# Designing a nanobody against a Bacteroidota cupin domain-containing protein

Target sequence: MKIIDEHTFEGKGYHPFLITDRWQVAYLNYAEAESLEQIEKLDIHHQTDEVFILLQGKAALIGASVTDQNITYDVVNMQPGIVYNIRREVWHKIAMQPGSQVLIIENNDTHLNDFEFFELTESQKSQLRECVTKIVSLTEN

Starting nanobody, numbered sequentially along the chain: QLQLVESGGGLVQAGGSMRLSCAASRNVETYFLGWHRQAPGKQRELVAKINVDYTKYADSVKGRFTISRDNTKNTVYLQMNSLKVEDTAVYYCAAFDSWTKELYWGQGTQVTVSS

Structure prediction before any mutation:
Amino acid sequence: MKIIDEHTFEGKGYHPFLITDRWQVAYLNYAEAESLEQIEKLDIHHQTDEVFILLQGKAALIGASVTDQNITYDVVNMQPGIVYNIRREVWHKIAMQPGSQVLIIENNDTHLNDFEFFELTESQKSQLRECVTKIVSLTEN
Amino acid sequence: QLQLVESGGGLVQAGGSMRLSCAASRNVETYFLGWHRQAPGKQRELVAKINVDYTKYADSVKGRFTISRDNTKNTVYLQMNSLKVEDTAVYYCAAFDSWTKELYWGQGTQVTVSS
Repeated sequence: MKIIDEHTFEGKGYHPFLITDRWQVAYLNYAEAESLEQIEKLDIHHQTDEVFILLQGKAALIGASVTDQNITYDVVNMQPGIVYNIRREVWHKIAMQPGSQVLIIENNDTHLNDFEFFELTESQKSQLRECVTKIVSLTEN
Repeated sequence: QLQLVESGGGLVQAGGSMRLSCAASRNVETYFLGWHRQAPGKQRELVAKINVDYTKYADSVKGRFTISRDNTKNTVYLQMNSLKVEDTAVYYCAAFDSWTKELYWGQGTQVTVSS
């Protein structure tokens, strides 16, 4: 009899696998939508922090300050063994290398309006790609 | 887009049972799936939801209703037992992608519980 539950996920994309009445844990396994070139918008959450941990490969964690039509990006080259917390009310996104895996911890969000999107202009997307490529290469090995 | 189609509603006597089904047009394994209902003159309310093994029920239906899913058929079910007149409502299937934050609704199916 096992008392300790074990979880994993081998597929592509976002898969929550441990869900409680307050918080959840998910894998994010690379899919094309998580590539730097496919990023079109930033996310914000108003009620949950979002914890990111790199498990495999490379990824860039992107924070942003958005004022009127101006964006300032804060890009981190994620490192193994580091816990990254995107606090609530922070604009963010992740860009991932093919084959990479990230662990995500956040509220078990049953509130449908705990998010907002900021659609990036072409100029803002170009700026983001430049900021990220200065920090880390996310192309296939 | 994801499409959701409910079935199984109708007329049932109080104390009876009924099973609702909701078929999704594509894979929804990683979505929160759920049932909501709207009684005449009231706001739509959550009845039950499921993701992976996590389930949650409205207090008013705990012990009487059971949500379940069949991922091979992209289908979610609501088994309703010990039905009461106050369970009379239009029941809506919902699918929520917790990553993209997209919410999809079905057209609804009427459940009428007579005394």

All structures and outcomes here are computed predictions, and real binding may differ.

## CDR2 and CDR3

Problem: What do Y54S, F96Y and L103V do together? The binder's Tyr54 lies against target Ile19, Thr20 and Asp21 and hydrogen-bonds to Asn108. Its Phe96 meets target Phe115, while its Leu103 has no steady partner.

Solution: The design scores below the start, which remains the incumbent. The model cannot place it confidently, perhaps because serine covers much less surface than tyrosine.

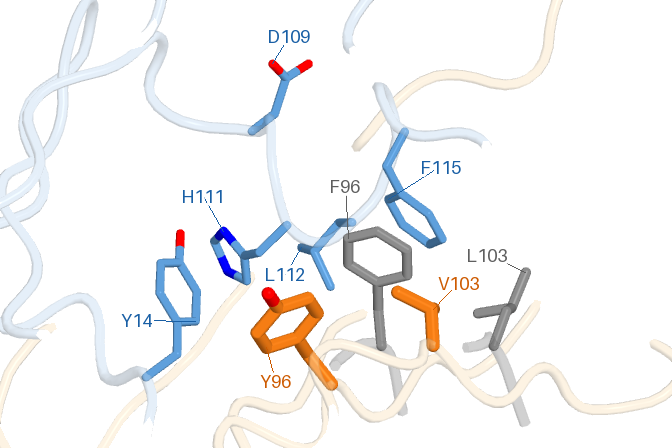
F96Y and L103V near target His111, Leu112 and Phe115, with old side chains gray, new ones orange and target residues blue. In every panel, a dashed line is a polar contact in that particular model; a bond that most other predictions lack is treated as absent in the text.

Problem: What about N51L, where the binder's asparagine rests on target Ile19?

Solution: Predicted affinity is far higher, making this the incumbent. Leu51 reaches target Pro16 as well as Ile19, and binder Tyr54 gains a hydrogen bond to target Asp21. Leucine probably suits this nonpolar patch better than a polar amide does.

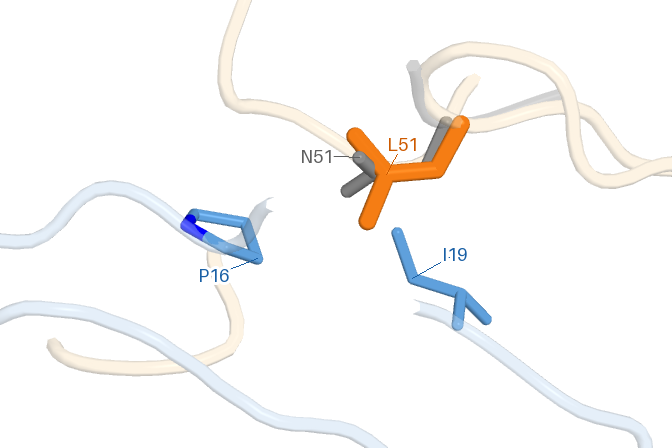
N51L beside target Pro16 and Ile19.

Problem: How do F96A, S98Q and W99R fare? Phe96 touches target His111 and Phe115, while Ser98 touches target Tyr14 and hydrogen-bonds to Gln24. Trp99 sits among target Tyr14, Leu28, Ile94 and Ile104, hydrogen-bonding to Glu34.

Solution: The prediction is about level, so the incumbent stays. Gln98 keeps serine's contacts, Ala96 has no steady ones, and Arg99 loses both isoleucines. New salt bridges, from Arg99 to target Glu34 and binder Lys101 to target Glu106, may compensate.

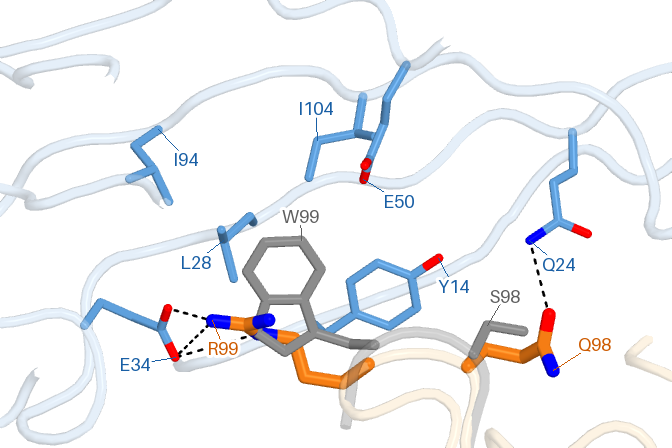
W99R and S98Q among target Tyr14, Gln24, Leu28 and Glu34.

## CDR1 and its neighboring loops

Problem: What follows from T30W, S98Y and W99M? Thr30 leans on target Pro16, while Ser98 and Trp99 share target Tyr14.

Solution: By the model, this design is far less likely to bind, and its placement is uncertain. Crowding by the new rings or loss of the Trp99 ring could be responsible.

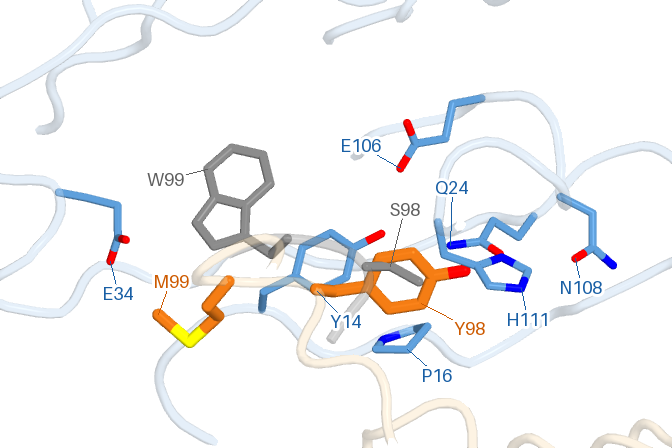
W99M and S98Y overlaid on the earlier pose, near target Tyr14, Gln24 and Glu34.

Problem: What does T30N do alone, replacing the threonine against target Pro16?

Solution: It comes out far behind in the prediction. No reliable pose emerges, so contacts cannot explain why.

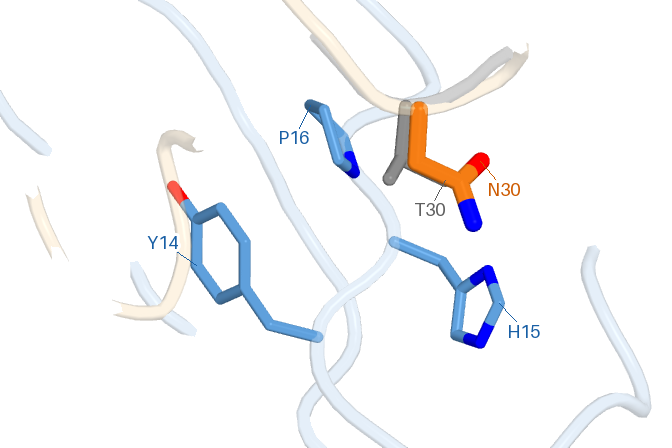
T30N overlaid on the earlier pose, beside target Tyr14, His15 and Pro16.

Problem: What about K49V, Y54K and F96L? Lys49 grazes target Asn108 and His111, Tyr54 covers target Ile19 through Asp21, and Phe96 meets target His111 and Phe115.

Solution: The trio is predicted to destabilize the complex greatly. The geometry is unresolved, though losing the Tyr54 ring is a plausible cause.

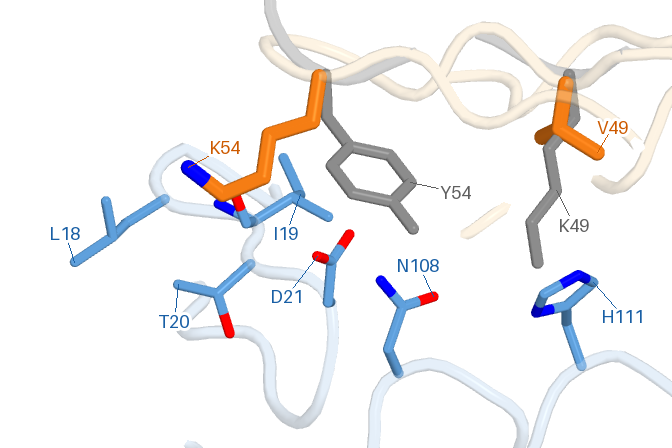
Y54K and K49V overlaid on the earlier pose, near target Ile19, Asp21 and Asn108.

Problem: How do F32W, F96L and T100R compare? Phe32 skims target Ile19, Gln24 and Asn108, Phe96 contacts target His111 and Phe115, and Thr100 brushes target Phe117.

Solution: Predicted affinity is essentially unchanged, and the incumbent holds. Trp32 settles against target Ile19 and Asn108, and binder Trp99 adds target Phe52, but Leu96 only grazes target Leu112. Gains and losses may cancel.

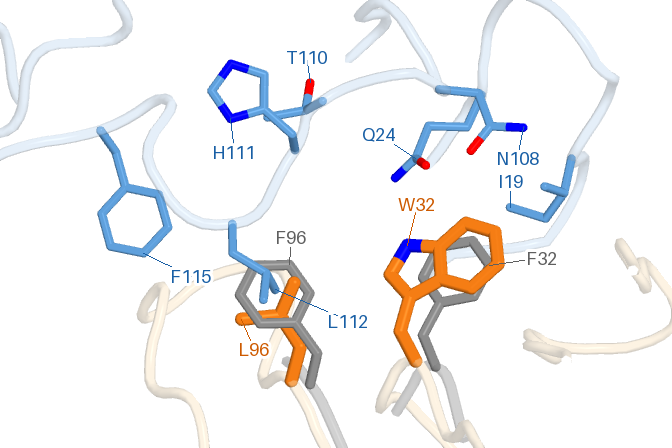
F32W and F96L near target Ile19, Asn108, Leu112 and Phe115.

Problem: What happens with Y54F, F96N and D97G? Tyr54 hydrogen-bonds to target Asp21, Phe96 rests on target His111 and Phe115, and Asp97 just reaches target Tyr14.

Solution: The design scores far below the incumbent and has no dependable pose. The missing hydroxyl, lost ring or a floppier CDR3 could each contribute.

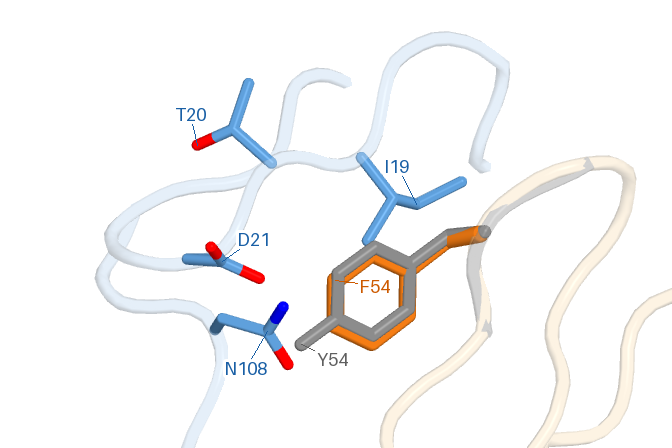
Y54F overlaid on the earlier pose, beside target Ile19, Thr20 and Asp21.

Problem: What comes of combining T30N, F32W and S98G? Thr30 touches target Pro16, Phe32 skims target Ile19, Gln24 and Asn108, and Ser98 engages target Tyr14 and Gln24.

Solution: This design comes out ahead in the prediction and becomes the incumbent. Asn30 hydrogen-bonds to target His15 and the Tyr14 backbone, and Trp32 presses against target Ile19 and Asn108, although Gly98 loses serine's hydrogen bond. Since T30N alone falls far behind, its effect apparently depends on the accompanying substitutions.

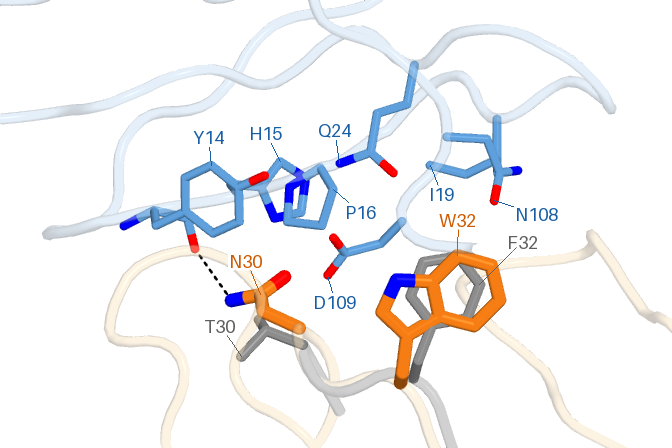
F32W and T30N near target Tyr14, His15, Ile19 and Asn108.

Problem: What about N30F, W32Y and K101R? Asn30 and Trp32 hold the contacts just described, and Lys101 lies along target Phe115 and Phe117.

Solution: Predicted affinity is lower. Phe30 meets target Phe9, His15 and Pro16, Tyr32 hydrogen-bonds to target Gln24 and Asn108, and Arg101 to target His45. These additions may not repay losing asparagine's hydrogen bonds and tryptophan's cover of target Ile19.

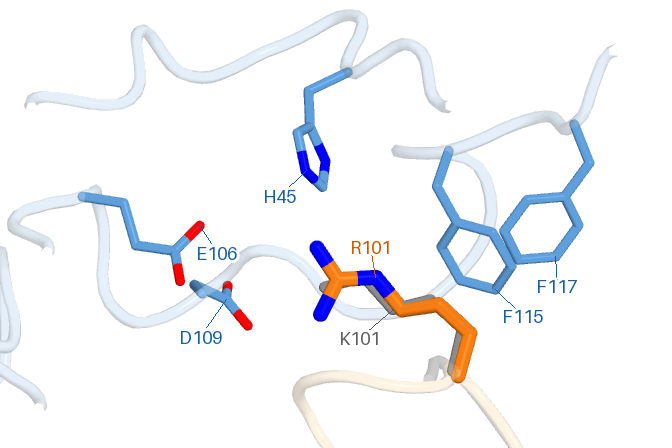
K101R near target His45, Phe115 and Phe117.

## Around the target's Ile19 and Tyr14

Problem: What does Y54S do alone, replacing the ring that spans target Ile19, Thr20 and Asp21?

Solution: The model finds binding far less likely and settles on no clear pose. This isolates Tyr54, suggesting that a hydroxyl is not enough without the ring's reach and surface.

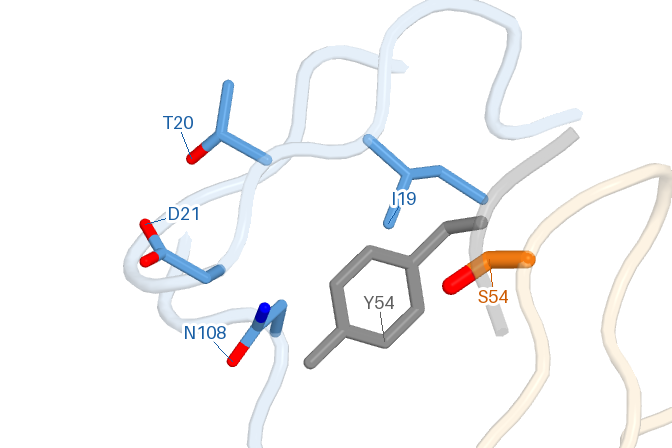
Y54S beside target Ile19, Thr20 and Asp21.

Problem: How do N30P, W32S and L51Q fare? Asn30 hydrogen-bonds to target Tyr14 and His15, while Trp32 and Leu51 share target Ile19.

Solution: They score far below the incumbent, with no trustworthy placement. Proline cannot donate hydrogen bonds, and the other substitutions probably strip nonpolar cover from target Ile19.

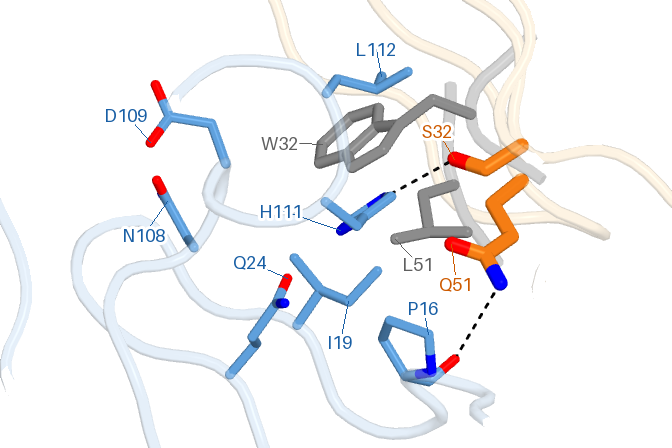
L51Q and W32S near target Pro16, Ile19 and Asn108.

Problem: What does W99Y change? Trp99 contacts target Tyr14, Leu28, Phe52, Ile94 and Ile104 and hydrogen-bonds to Glu34.

Solution: Predicted affinity is far lower. Tyr99 still bonds to target Glu34 but no longer reaches Phe52, Ile94 or Ile104. Filling this hydrophobic pocket seems to matter beyond the hydrogen bond.

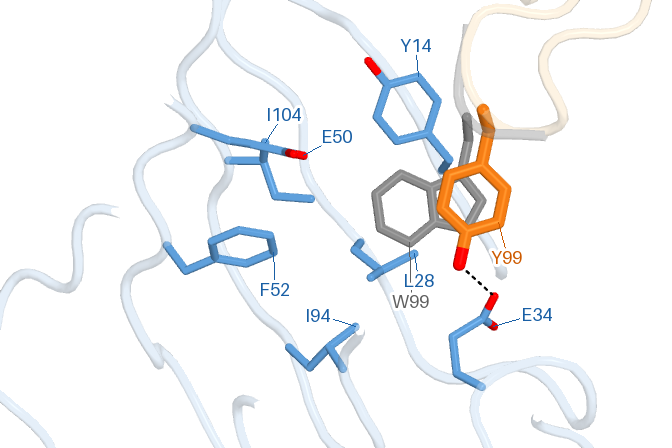
W99Y among target Glu34, Phe52, Ile94 and Ile104.

Problem: What about L51I, Y54F and G98A? Leu51 touches target Pro16 and Ile19, Tyr54 bonds to target Asp21, and Gly98 brushes target Tyr14.

Solution: The design falls far behind in the prediction. Ile51 misses target Pro16, Phe54 keeps its packing without the hydrogen bond, and binder Trp32 slips off target Ile19. Small chemical changes apparently add up.

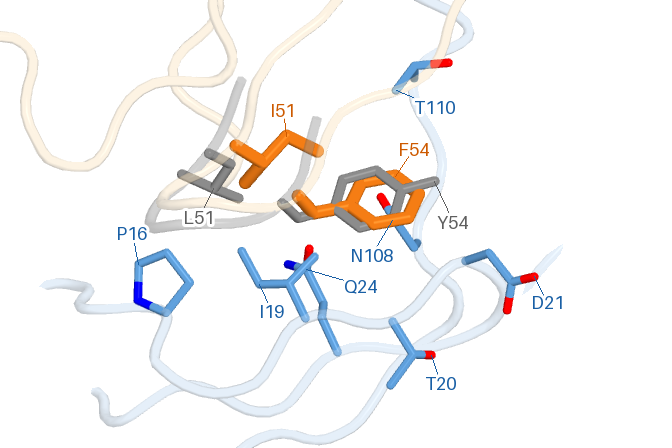
Y54F and L51I beside target Pro16, Ile19 and Asp21.

Problem: What follows from N30Q, Y54N and G98A? Asn30 engages target Tyr14 through Pro16, Tyr54 covers target Ile19 through Asp21, and Gly98 skims target Tyr14.

Solution: Binding is much less likely, by the model, and the pose is uncertain. Removing Tyr54 may be enough to explain this, given Y54S.

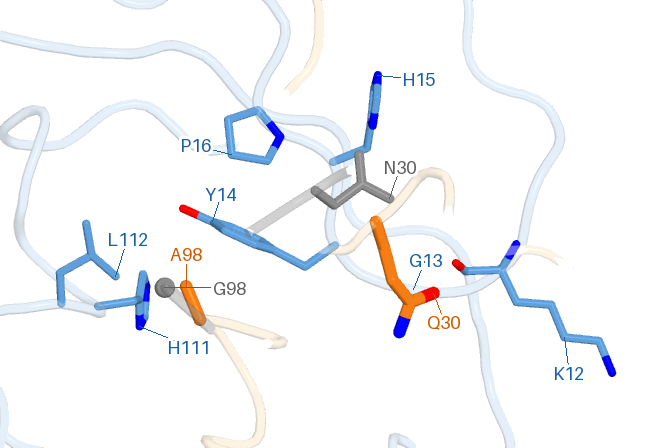
N30Q and G98A near target Tyr14, His15 and Pro16.

## Around the target's Gln24 and His111

Problem: What do Y31L, F96A and G98S do? Tyr31 has no steady partner, Phe96 now meets target Leu112 and Phe115, and Gly98 grazes target Tyr14.

Solution: Together they are predicted to stabilize the complex, giving a new incumbent. Ser98 regains target Tyr14 and the Gln24 hydrogen bond, Ala96 touches target His111, and Leu31 stays unengaged. Binder Trp32, Val52 and Lys101 gain target His111, Phe17 and Thr110 respectively, although binder Asn30 loses its backbone hydrogen bond. The smaller alanine may let the loops settle closer.

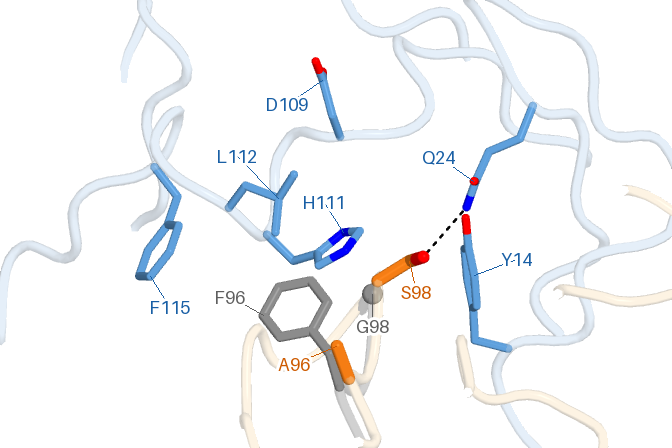
G98S and F96A near target Tyr14, Gln24 and His111.

Problem: How do W32Y, L51Q and L103Y compare? Trp32 contacts target Ile19, Asn108 and His111, Leu51 covers target Pro16 and Ile19, and Leu103 has no lasting contact.

Solution: Predicted affinity is much lower. Both tyrosines meet target His111 and Leu112, and binder Lys49 forms a salt bridge with target Asp109. However, Gln51 and binder Asn30 leave target Pro16, and binder Ser98 loses target Tyr14 and Gln24, which probably outweighs the gains.

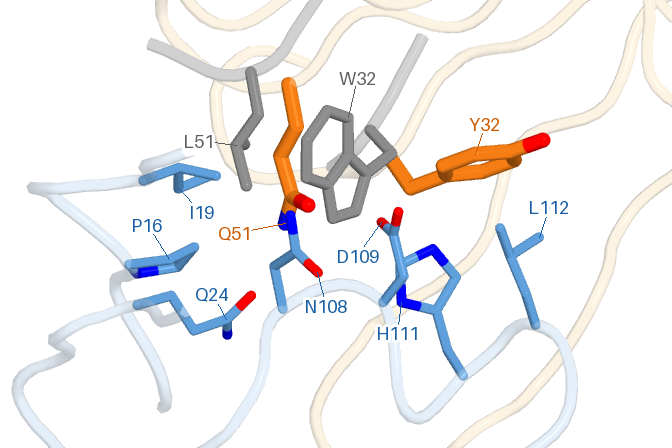
W32Y and L51Q near target Pro16, Ile19 and His111.

Problem: What happens with Y54A, A96M and S98R? Tyr54 bonds to target Asp21, Ala96 touches target His111, and Ser98 bonds to target Gln24.

Solution: The design scores far below the incumbent and cannot be placed reliably. Losing Tyr54 is a likely cause, perhaps compounded by crowding in CDR3.

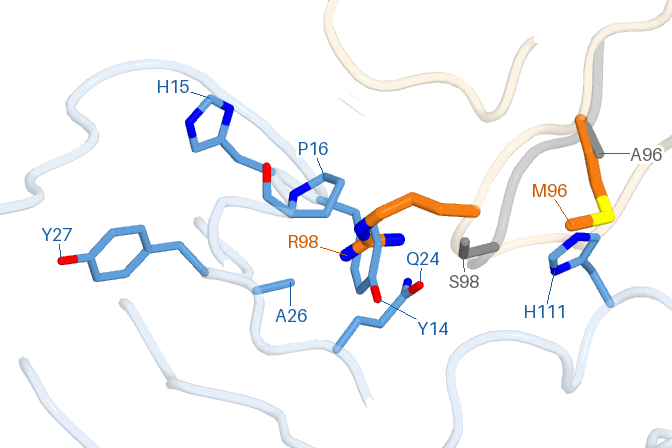
S98R and A96M overlaid on the earlier pose, near target Tyr14, Gln24 and His111.

## The whole interface

The best design carries T30N, Y31L, F32W, N51L and F96A, with position 98 back at serine. Its predicted affinity is far higher than the start's, and its interface is confidently modelled.

Final sequence: QLQLVESGGGLVQAGGSMRLSCAASRNVENLWLGWHRQAPGKQRELVAKILVDYTKYADSVKGRFTISRDNTKNTVYLQMNSLKVEDTAVYYCAAADSWTKELYWGQGTQVTVSS

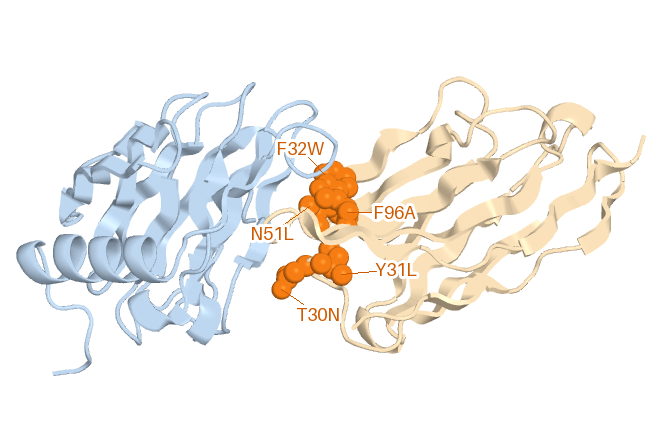
The final complex, target pale blue and binder pale orange, with side chains that differ from the start as orange spheres.

The predictions favor a binder with Trp99 filling the target's hydrophobic pocket beside Glu34, Tyr54 covering target Ile19 and Thr20 while bonding to Asp21, and Leu51 bridging target Pro16 and Ile19. Single substitutions support all three.

On less direct evidence, they favor a broad Trp32, small Ala96, hydrogen-bonding Ser98, and Lys101 stretched along target Phe115 and Phe117. The binder's Asn30 is favored only in combination. They argue against replacing Tyr54, shrinking Trp99 to tyrosine or making position 51 polar, and new contacts elsewhere do not reliably make up for lost hydrophobic packing.